Researcher: The target is the C-terminal region of a possible transposase from Bacillus, perhaps a single domain. The site spans a short strand, neighbouring helices and loops, and the binder is a 64-residue minibinder.

The target sequence is: MHYTYEMHVSQMKKQSTTTSNALSCDLGVDRLVSCVTNTGDTFLIDGKKLKSINQYFNKMIRNLQLKNVENGLSKRVVTNKMAALWHKRERQINGYISQAVGLLFKKVKEFDIDTIVVGYNTGWKQKSDMGKKNNQTFVQIPFHKLMAAIENKCVKEGIRFLKQEESYTSKASFLDKDPVPVWSKDDRPQYRFSGKRITRGLYQSKAGTCIHADINGALNTLQKSRVVELDDNLTVKTPILLEVQKRKAVASHIA

The starting binder is: EDEVLFDIDEFKEYMDRLYEIANKYKDNGDKEEMIEEVIELFKGLDDKIKKIFIKIFKSMRELR

Predicted complex (target, then binder):
């Protein structure tokens, strides 16, 4: 039996037709969530602890496999202890994601955000989420779970949630007002972009001005979404780093 | 004592099927229909193994 459950249509339509304060999110490994508002406020949510969780469990699985081989078992077996480790990993990742989403929504409330835009890659995420590689399922960051957790909290809080296709957002220069095209399998002209990522954390404009690379991407995602008009002279602030697993977020300025 | 449950290919098949079920019912799926699919998937497994997979499946669906 299938229900058509009641949507909170009045809240959703009200939020979807009136966007005053928008926040864009870029999801990543070292910076789990990189965020910018339409007013130029920026913050990062750290992902290094989640990376450490994955590394720890990969090590523990390998140690169990080695012990099983020493005991005459194939390295291809899955034992009770290995299955328990995969479950424990899943629970620790869930806990970290829940805390990270909590931090995000503290900022959403602080900035009076009514619309959240999350960038995604349709080709990559559609192909990789169905368990084609078990290592991605058990050892990598489950970005679809993070996105679902953000979406669920948006529904609960009455905030409009939008997924925005993010092709070329990391390559286009926001400061130089580069167009941000949509990737197409059938029509891929050679696009020329005015700036470049010069390190993992820095994007350099044509004039040599640098901003955080993930913030450049998030700004392009926000512009591409068209949920709000961005000021031509928007001042992009230095992002504040928020760390997960502290009862209070510790703000830090990235130089 | 550490009991062998599966070879890795068998485990992967169950995990892939559980992810398919979780994705099929992620938004507005009929919970009774989902439970029936999980029960059918586990048909023939002993109760100890079913409990392990149920815990994993619940974690797959958490935060939704």
């Amino acid at each position: 039996m299938h229900y058509t459950y009641e949507m909170h249509v009045s809240q959703m339509k009200k939020q979807s037709t009136t966007t005053s304060n928008a926040l864009s999110c870029d999801l990543g490994v070292d910076r789990l969530v990189s965020c910018v508002t339409n007013t130029g406020d920026t913050f990062l949510i750290d992902g290094k602890k989640l990376k450490s969780i994955n590394q720890y469990f990969n090590k523990m699985i390998r140690n169990l496999q080695l012990k099983n081989v020493e005991n005459g078992l194939s390295k291809r077996v899955v034992t009770n202890k290995m299955a328990a480790l995969w479950h424990k990993r899943e629970r620790q990742i869930n806990g970290y994601i829940s805390q990270a989403v909590g931090l995000l929504f503290k900022k959403v409330k602080e900035f009076d955000i009514d619309t959240i835009v999350v960038g995604y890659n349709t080709g990559w995420k559609q192909k990789s989420d169905m368990g084609k590689k078990n290592n991605q399922t058990f050892v990598q960051i489950p970005f679809h779970k993070l996105m679902a957790a953000i979406e669920n909290k948006c529904v609960k809080e009455g905030i409009r949630f939008l997924k925005q296709e993010e092709s070329y957002t990391s390559k286009a220069s926001f400061l130089d007002k580069d167009p941000v095209p949509v990737w197409s399998k059938d029509d891929r002209p050679q696009y020329r972009f005015s700036g470049k990522r010069i390190t993992r954390g820095l994007y350099q404009s044509k004039a040599g001005t640098c901003i955080h690379a993930d913030i450049n991407g998030a700004l392009n995602t926000l512009q591409k979404s068209r949920v709000v008009e961005l000021d031509d002279n928007l001042t992009v602030k230095t992002p504040i780093l928020l760390e997960v697993q502290k009862r209070k977020a510790v703000a830090s300025h990235i130089a | 004592e550490d009991e062998v449950l599966f070879d890795i290919d068998e485990f992967k098949e169950y995990m892939d099927r559980l992810y398919e079920i979780a994705n099929k019912y992620k938004d507005n799926g009929d919970k009774e229909e989902m439970i029936e699919e999980v029960i059918e998937l586990f048909k023939g497994l002993d109760d100890k193994i079913k409990k392990i997979f149920i815990k994993i499946f619940k974690s797959m669906r958490e935060l939704r």

How do they meet?

Modeller: Every structure and binding effect discussed here is computed, not measured. The binder's short strand pairs with the target's strand at V78, and its first helix begins beside target R76. Its third helix and tail lie along target H87, N94 and K145. Each design is compared with the reference, the best so far, which is initially the starting binder.

Researcher: What does K48L do, in the binder's third helix?

Modeller: The design ranks far lower, with no reliable binding pose. K48 makes no lasting contact with the target, so the contacts don't explain the drop.

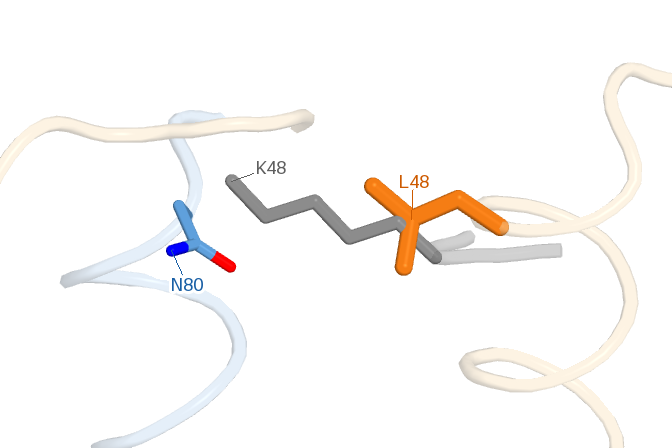
K48L near target N80, overlaid on the reference pose, with the old side chain gray, the new one orange and target residues blue. Throughout, dashed lines are the polar contacts of just the one model drawn; some don't hold up in repeat predictions, and the text doesn't count them.

Researcher: And V4D together with N28A?

Modeller: Predicted binding is greatly reduced. Binder V4, in the opening loop, rests against target L73 and V77, while N28 in the first helix only grazes target Y3. The variant has no dependable placement. A charge beside that hydrophobic patch is a plausible cause, but the substitutions aren't separated.

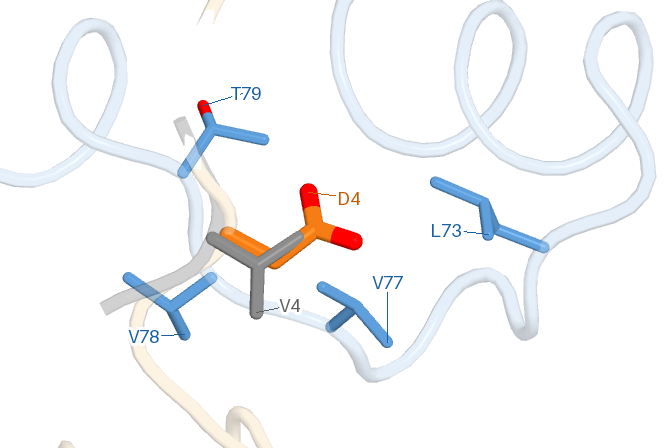
V4D with target L73, V77, V78 and T79.

Researcher: What about K26I with K48L?

Modeller: This design ranks higher and becomes the reference, carrying both substitutions. In the first helix, K26 has no persistent target contact, whereas I26 lies against target H144 and A148. L48 stays out of contact, and binder D27 comes near the like-charged target E151. Since K48L alone ranks far lower, the new nonpolar contact probably matters, though K26I is never seen without its partner.

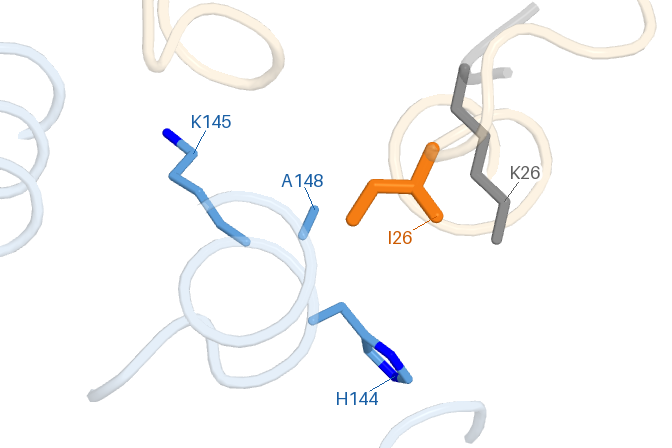
K26I with target H144, K145 and A148.

Researcher: How does S59A fare, in the third helix?

Modeller: The modelled interface deteriorates sharply. Binder S59 hydrogen-bonds to target H87, and its backbone bonds to N94 and K145. With alanine, the binder's position becomes uncertain. Alanine is small but lacks the hydroxyl, which suggests the bond to H87 matters.

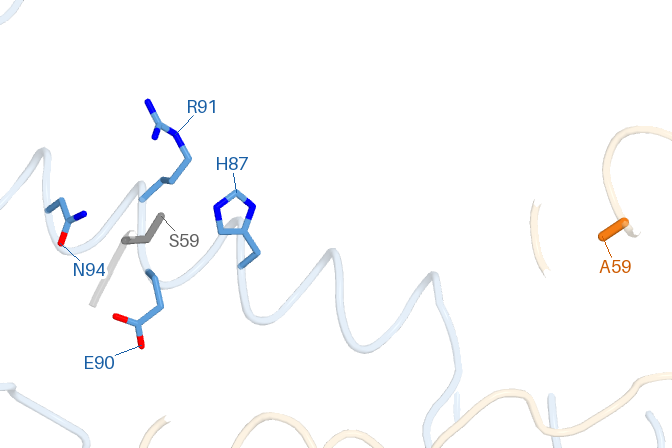
S59A overlaid on the reference pose, with target H87, E90, R91 and N94.

Researcher: And I8D, at the start of the first helix?

Modeller: It is expected to be a much weaker binder. I8 forms a backbone hydrogen bond with target R76 and leans on R76 and V78, and no convincing pose remains with aspartate. Despite the nearby arginine, the position seems to need nonpolar bulk more than a negative charge.

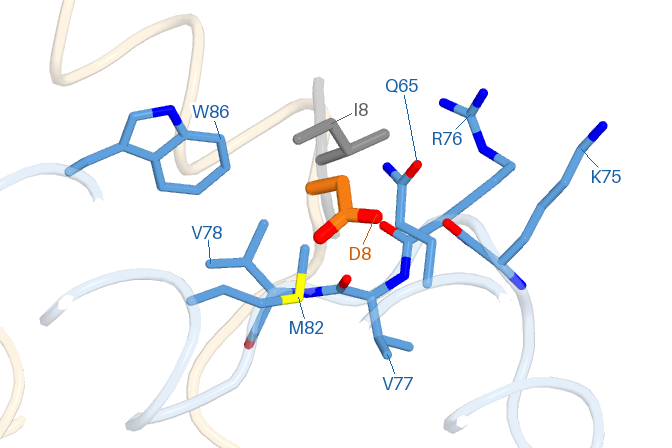
I8D overlaid on the reference pose, with target residues including R76, V78 and W86.

Researcher: What happens with L5Y, in the binder's strand?

Modeller: It ranks far below the reference. Binder L5 pairs its backbone with target V78 and fits its side chain against T79 and N80. The tyrosine variant cannot be placed with confidence, perhaps because a long, rigid ring crowds the paired strands.

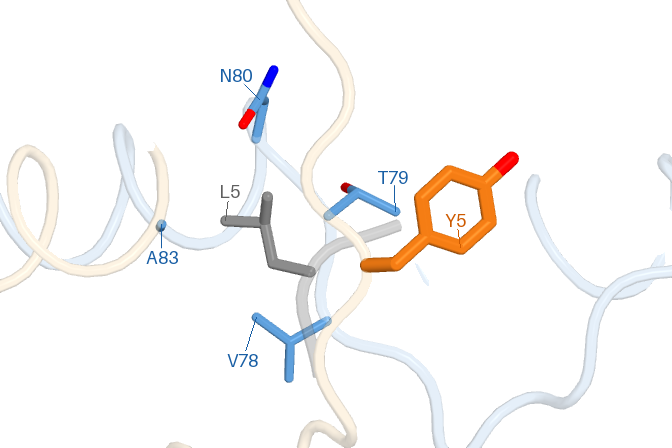
L5Y overlaid on the reference pose, with target V78, T79, N80 and A83.

Researcher: And F11L, in the first helix?

Modeller: Predicted binding is much reduced. Binder F11 sits against target V78, W86 and F138, and the leucine variant has no trustworthy pose. Leucine is hydrophobic too, so this patch may depend on phenylalanine's size and flat shape.

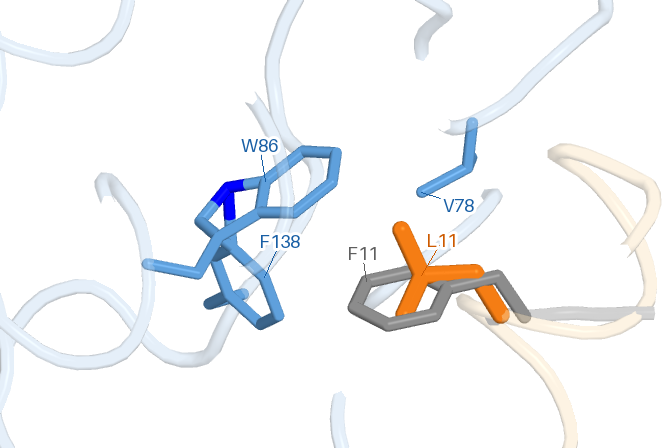
F11L overlaid on the reference pose, with target V78, W86 and F138.

Researcher: What does S59L give?

Modeller: A design that ranks far lower, with no clear placement. Leucine, like alanine, cannot keep the serine's side-chain hydrogen bond to target H87. It also adds bulk where the binder's backbone approaches N94 and K145.

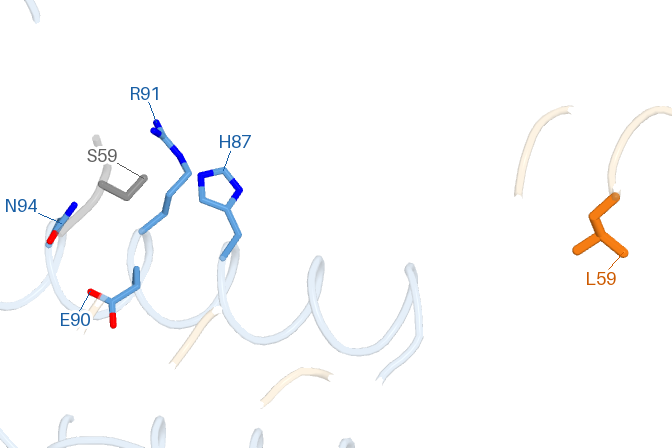
S59L overlaid on the reference pose, with target H87, E90, R91 and N94.

Researcher: How about D7E with M15E?

Modeller: The modelled interface deteriorates markedly. D7, in the binder's strand, forms a salt bridge with target R76, and M15 in the first helix touches target F138. The variant's pose is unresolved. D7E keeps the charge but extends its reach, while M15E puts a charge at a nonpolar contact. The latter looks harsher, but either could be responsible.

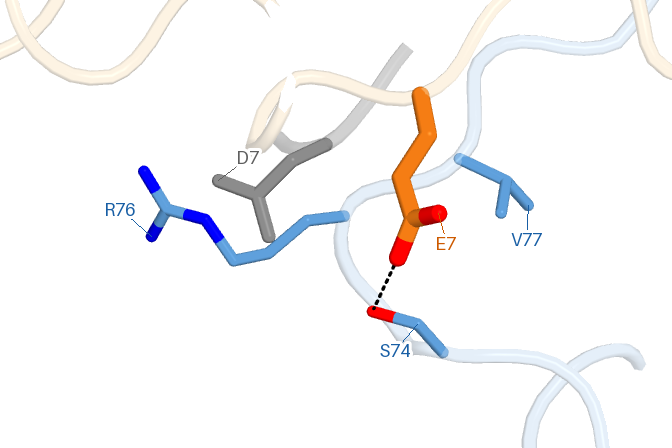
D7E with target S74, R76 and V77.

Researcher: And R64L, at the binder's C-terminus?

Modeller: Predicted binding is improved, and L64 is carried into the new reference. R64 only brushes target N152, whereas leucine nestles against N94, I97, K145 and A149. It probably suits the nonpolar surface there, and it removes a positive charge near K145. Elsewhere, binder F11 gains contact with target A83 and loses F138.

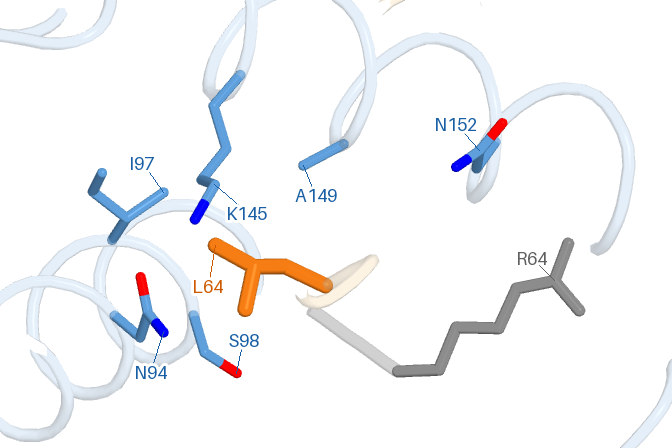
R64L with target residues including N94, I97, K145 and A149.

Researcher: What comes of D2A with E62D?

Modeller: The design is expected to be a far weaker binder. In the opening loop, binder D2 hydrogen-bonds to target T79 and the backbone of N80 and K81. In the tail, E62 hydrogen-bonds to target N94. Alanine removes one carboxylate and aspartate draws the other back. No reliable pose results, and the two effects can't be told apart.

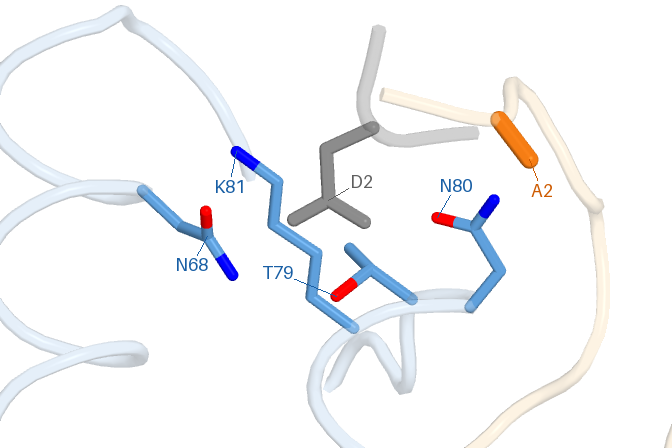
D2A overlaid on the reference pose, with target N68, T79, N80 and K81.

Researcher: And I52N, in the third helix?

Modeller: It ranks much lower, and its binding position is uncertain. Binder I52 makes only glancing contact with target N80 and A83, which explains little. A polar residue might disturb the binder's own packing, but that is conjecture.

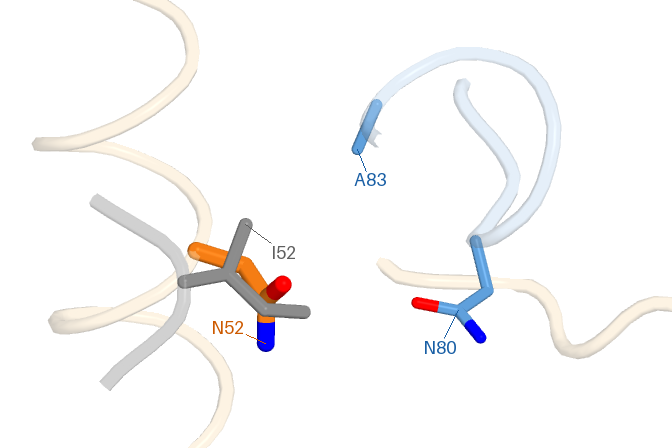
I52N with target N80 and A83.

Researcher: What does K12Q do, in the first helix?

Modeller: Predicted binding is sharply reduced, with no dependable pose. Binder K12 only skims target N134, N135 and T137. Glutamine removes the positive charge, but such light contacts offer no clear explanation.

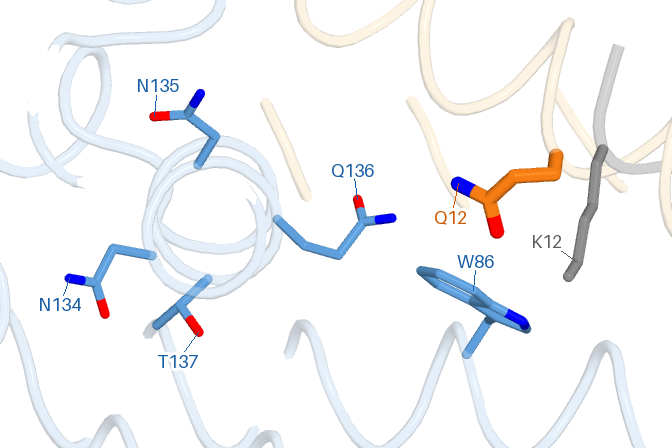
K12Q with target W86, N134, N135, Q136 and T137.

Researcher: And K12R?

Modeller: That also ranks far lower, although it retains a pose. R12 rests on target F138, and binder L63 gains contact with target N94 and I97. Added contacts evidently don't guarantee a better design. Arginine keeps the charge, so charge alone can't account for both results at this position.

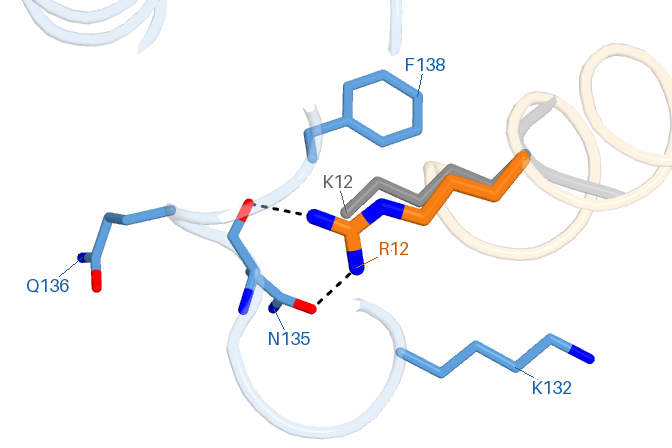
K12R with the earlier binder overlaid on the new pose, beside target K132, N135, Q136 and F138.

Researcher: How does D9S with S59H fare?

Modeller: The modelled interface deteriorates greatly, leaving no convincing placement. D9, in the binder's first helix, has a salt bridge to target R76 that serine cannot make. S59 bonds to target H87 and lies against E90, where histidine would be much bulkier. That fits the other substitutions of S59, though D9S may contribute too.

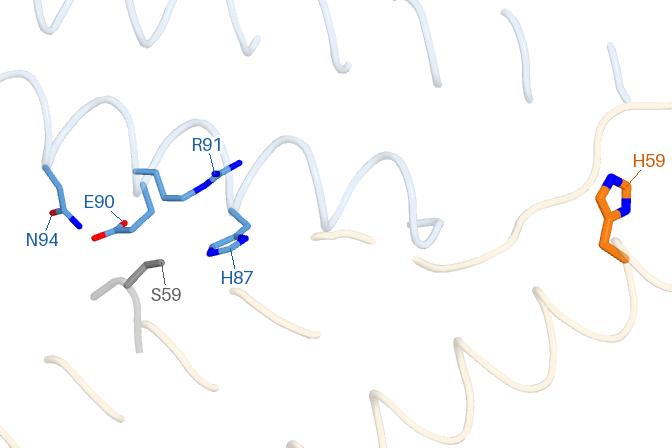
S59H overlaid on the reference pose, with target H87, E90, R91 and N94.

Researcher: What about M60K, in the third helix?

Modeller: It is expected to be a much weaker binder. M60 lies against target E90, and its backbone hydrogen-bonds to K145. Lysine might pair with E90, yet the variant has no well-defined pose. Repulsion from K145 or the loss of nonpolar packing could be why.

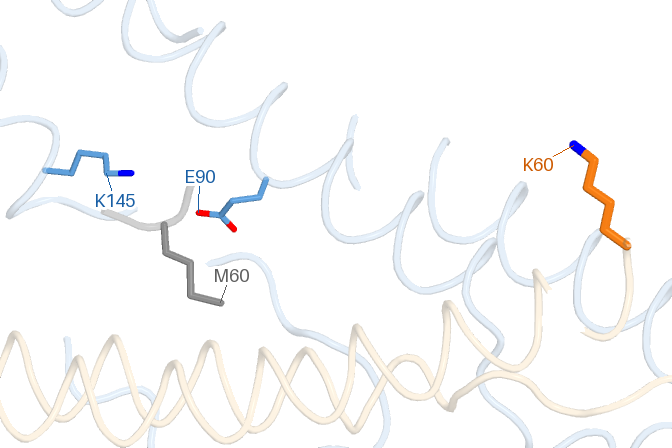
M60K overlaid on the reference pose, with target E90 and K145.

Researcher: And F6M, in the binder's strand?

Modeller: Predicted binding is greatly improved, and this design becomes the reference. Both residues make the same backbone pairing with target V78, and neighbouring binder L5 now also presses against V78. The slimmer, more flexible methionine may let the strand settle better, though the contacts hardly explain so large a gain.

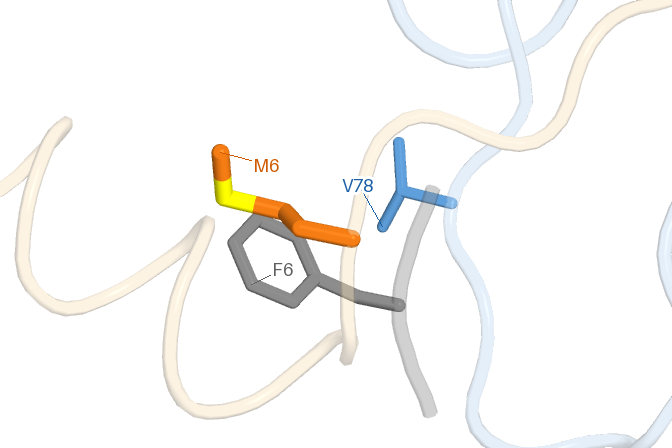
F6M with target V78.

Researcher: What does F11Y do?

Modeller: The design ranks far lower. Y11 touches target V78, A83 and W86 just as F11 does, but the pose shifts. Binder L5 loses contact with V78, M15 leaves W86, and Y19 loses its hydrogen bond to E90. New contacts, from binder I8 to W86 and L63 to N94 and K145, apparently don't compensate. Taken with F11L, this suggests a close fit that accepts neither a smaller side chain nor an added hydroxyl.

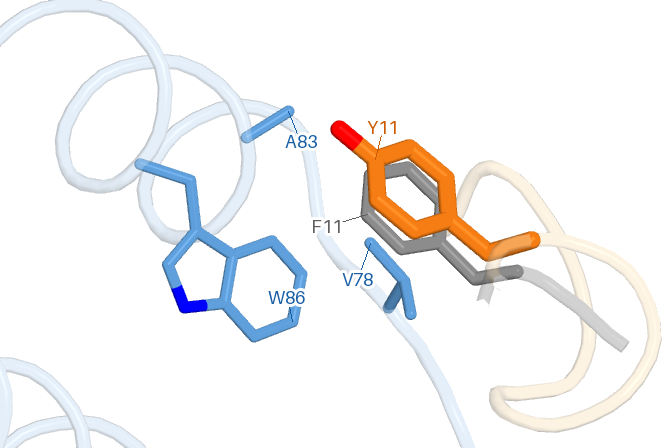
F11Y with target V78, A83 and W86.

Researcher: Which design is best overall?

Modeller: The one carrying F6M, K26I, K48L and R64L. It ranks far above the start, and its interface is predicted with confidence.

Its sequence is: EDEVLMDIDEFKEYMDRLYEIANKYIDNGDKEEMIEEVIELFKGLDDLIKKIFIKIFKSMRELL

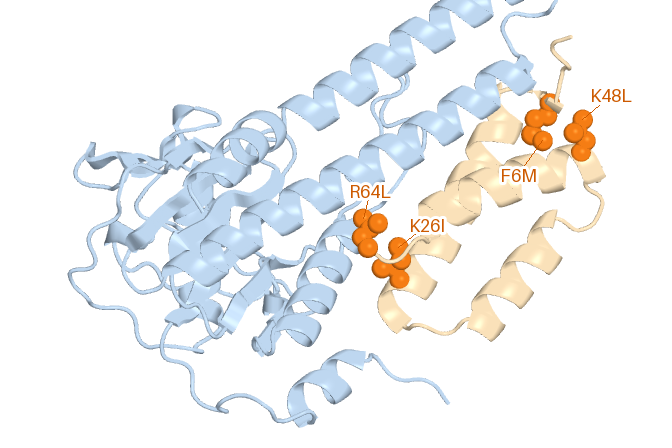
The final complex, with the target pale blue, the binder pale orange and side chains that differ from the start as orange spheres.

Researcher: So what does this target want from a binder?

Modeller: The predictions favor a strand paired with target V78, with binder L5 and I8 providing aliphatic packing and methionine preferred to phenylalanine at position 6. Binder F11 covers target V78, A83 and W86. Further along, they favor the small hydroxyl-bearing S59 at target H87, an uncharged M60, and leucine at position 64 against I97 and K145. I26 adds nonpolar contact at target H144, though its support comes only alongside L48.

Polar contacts surround these. In the final model, binder D7 and D9 pair with target R76, D2 bonds to T79 and E62 to N94, although these positions are varied only in double substitutions. Binder K12 forms a salt bridge with target D129, and D16, Y19 and N23 reach the loop from Q126 to S128.

The predictions argue against charges at binder positions 8 and 60, tyrosine at 5, asparagine at 52, and the replacements tried for F11, K12 and S59, however conservative some of them look.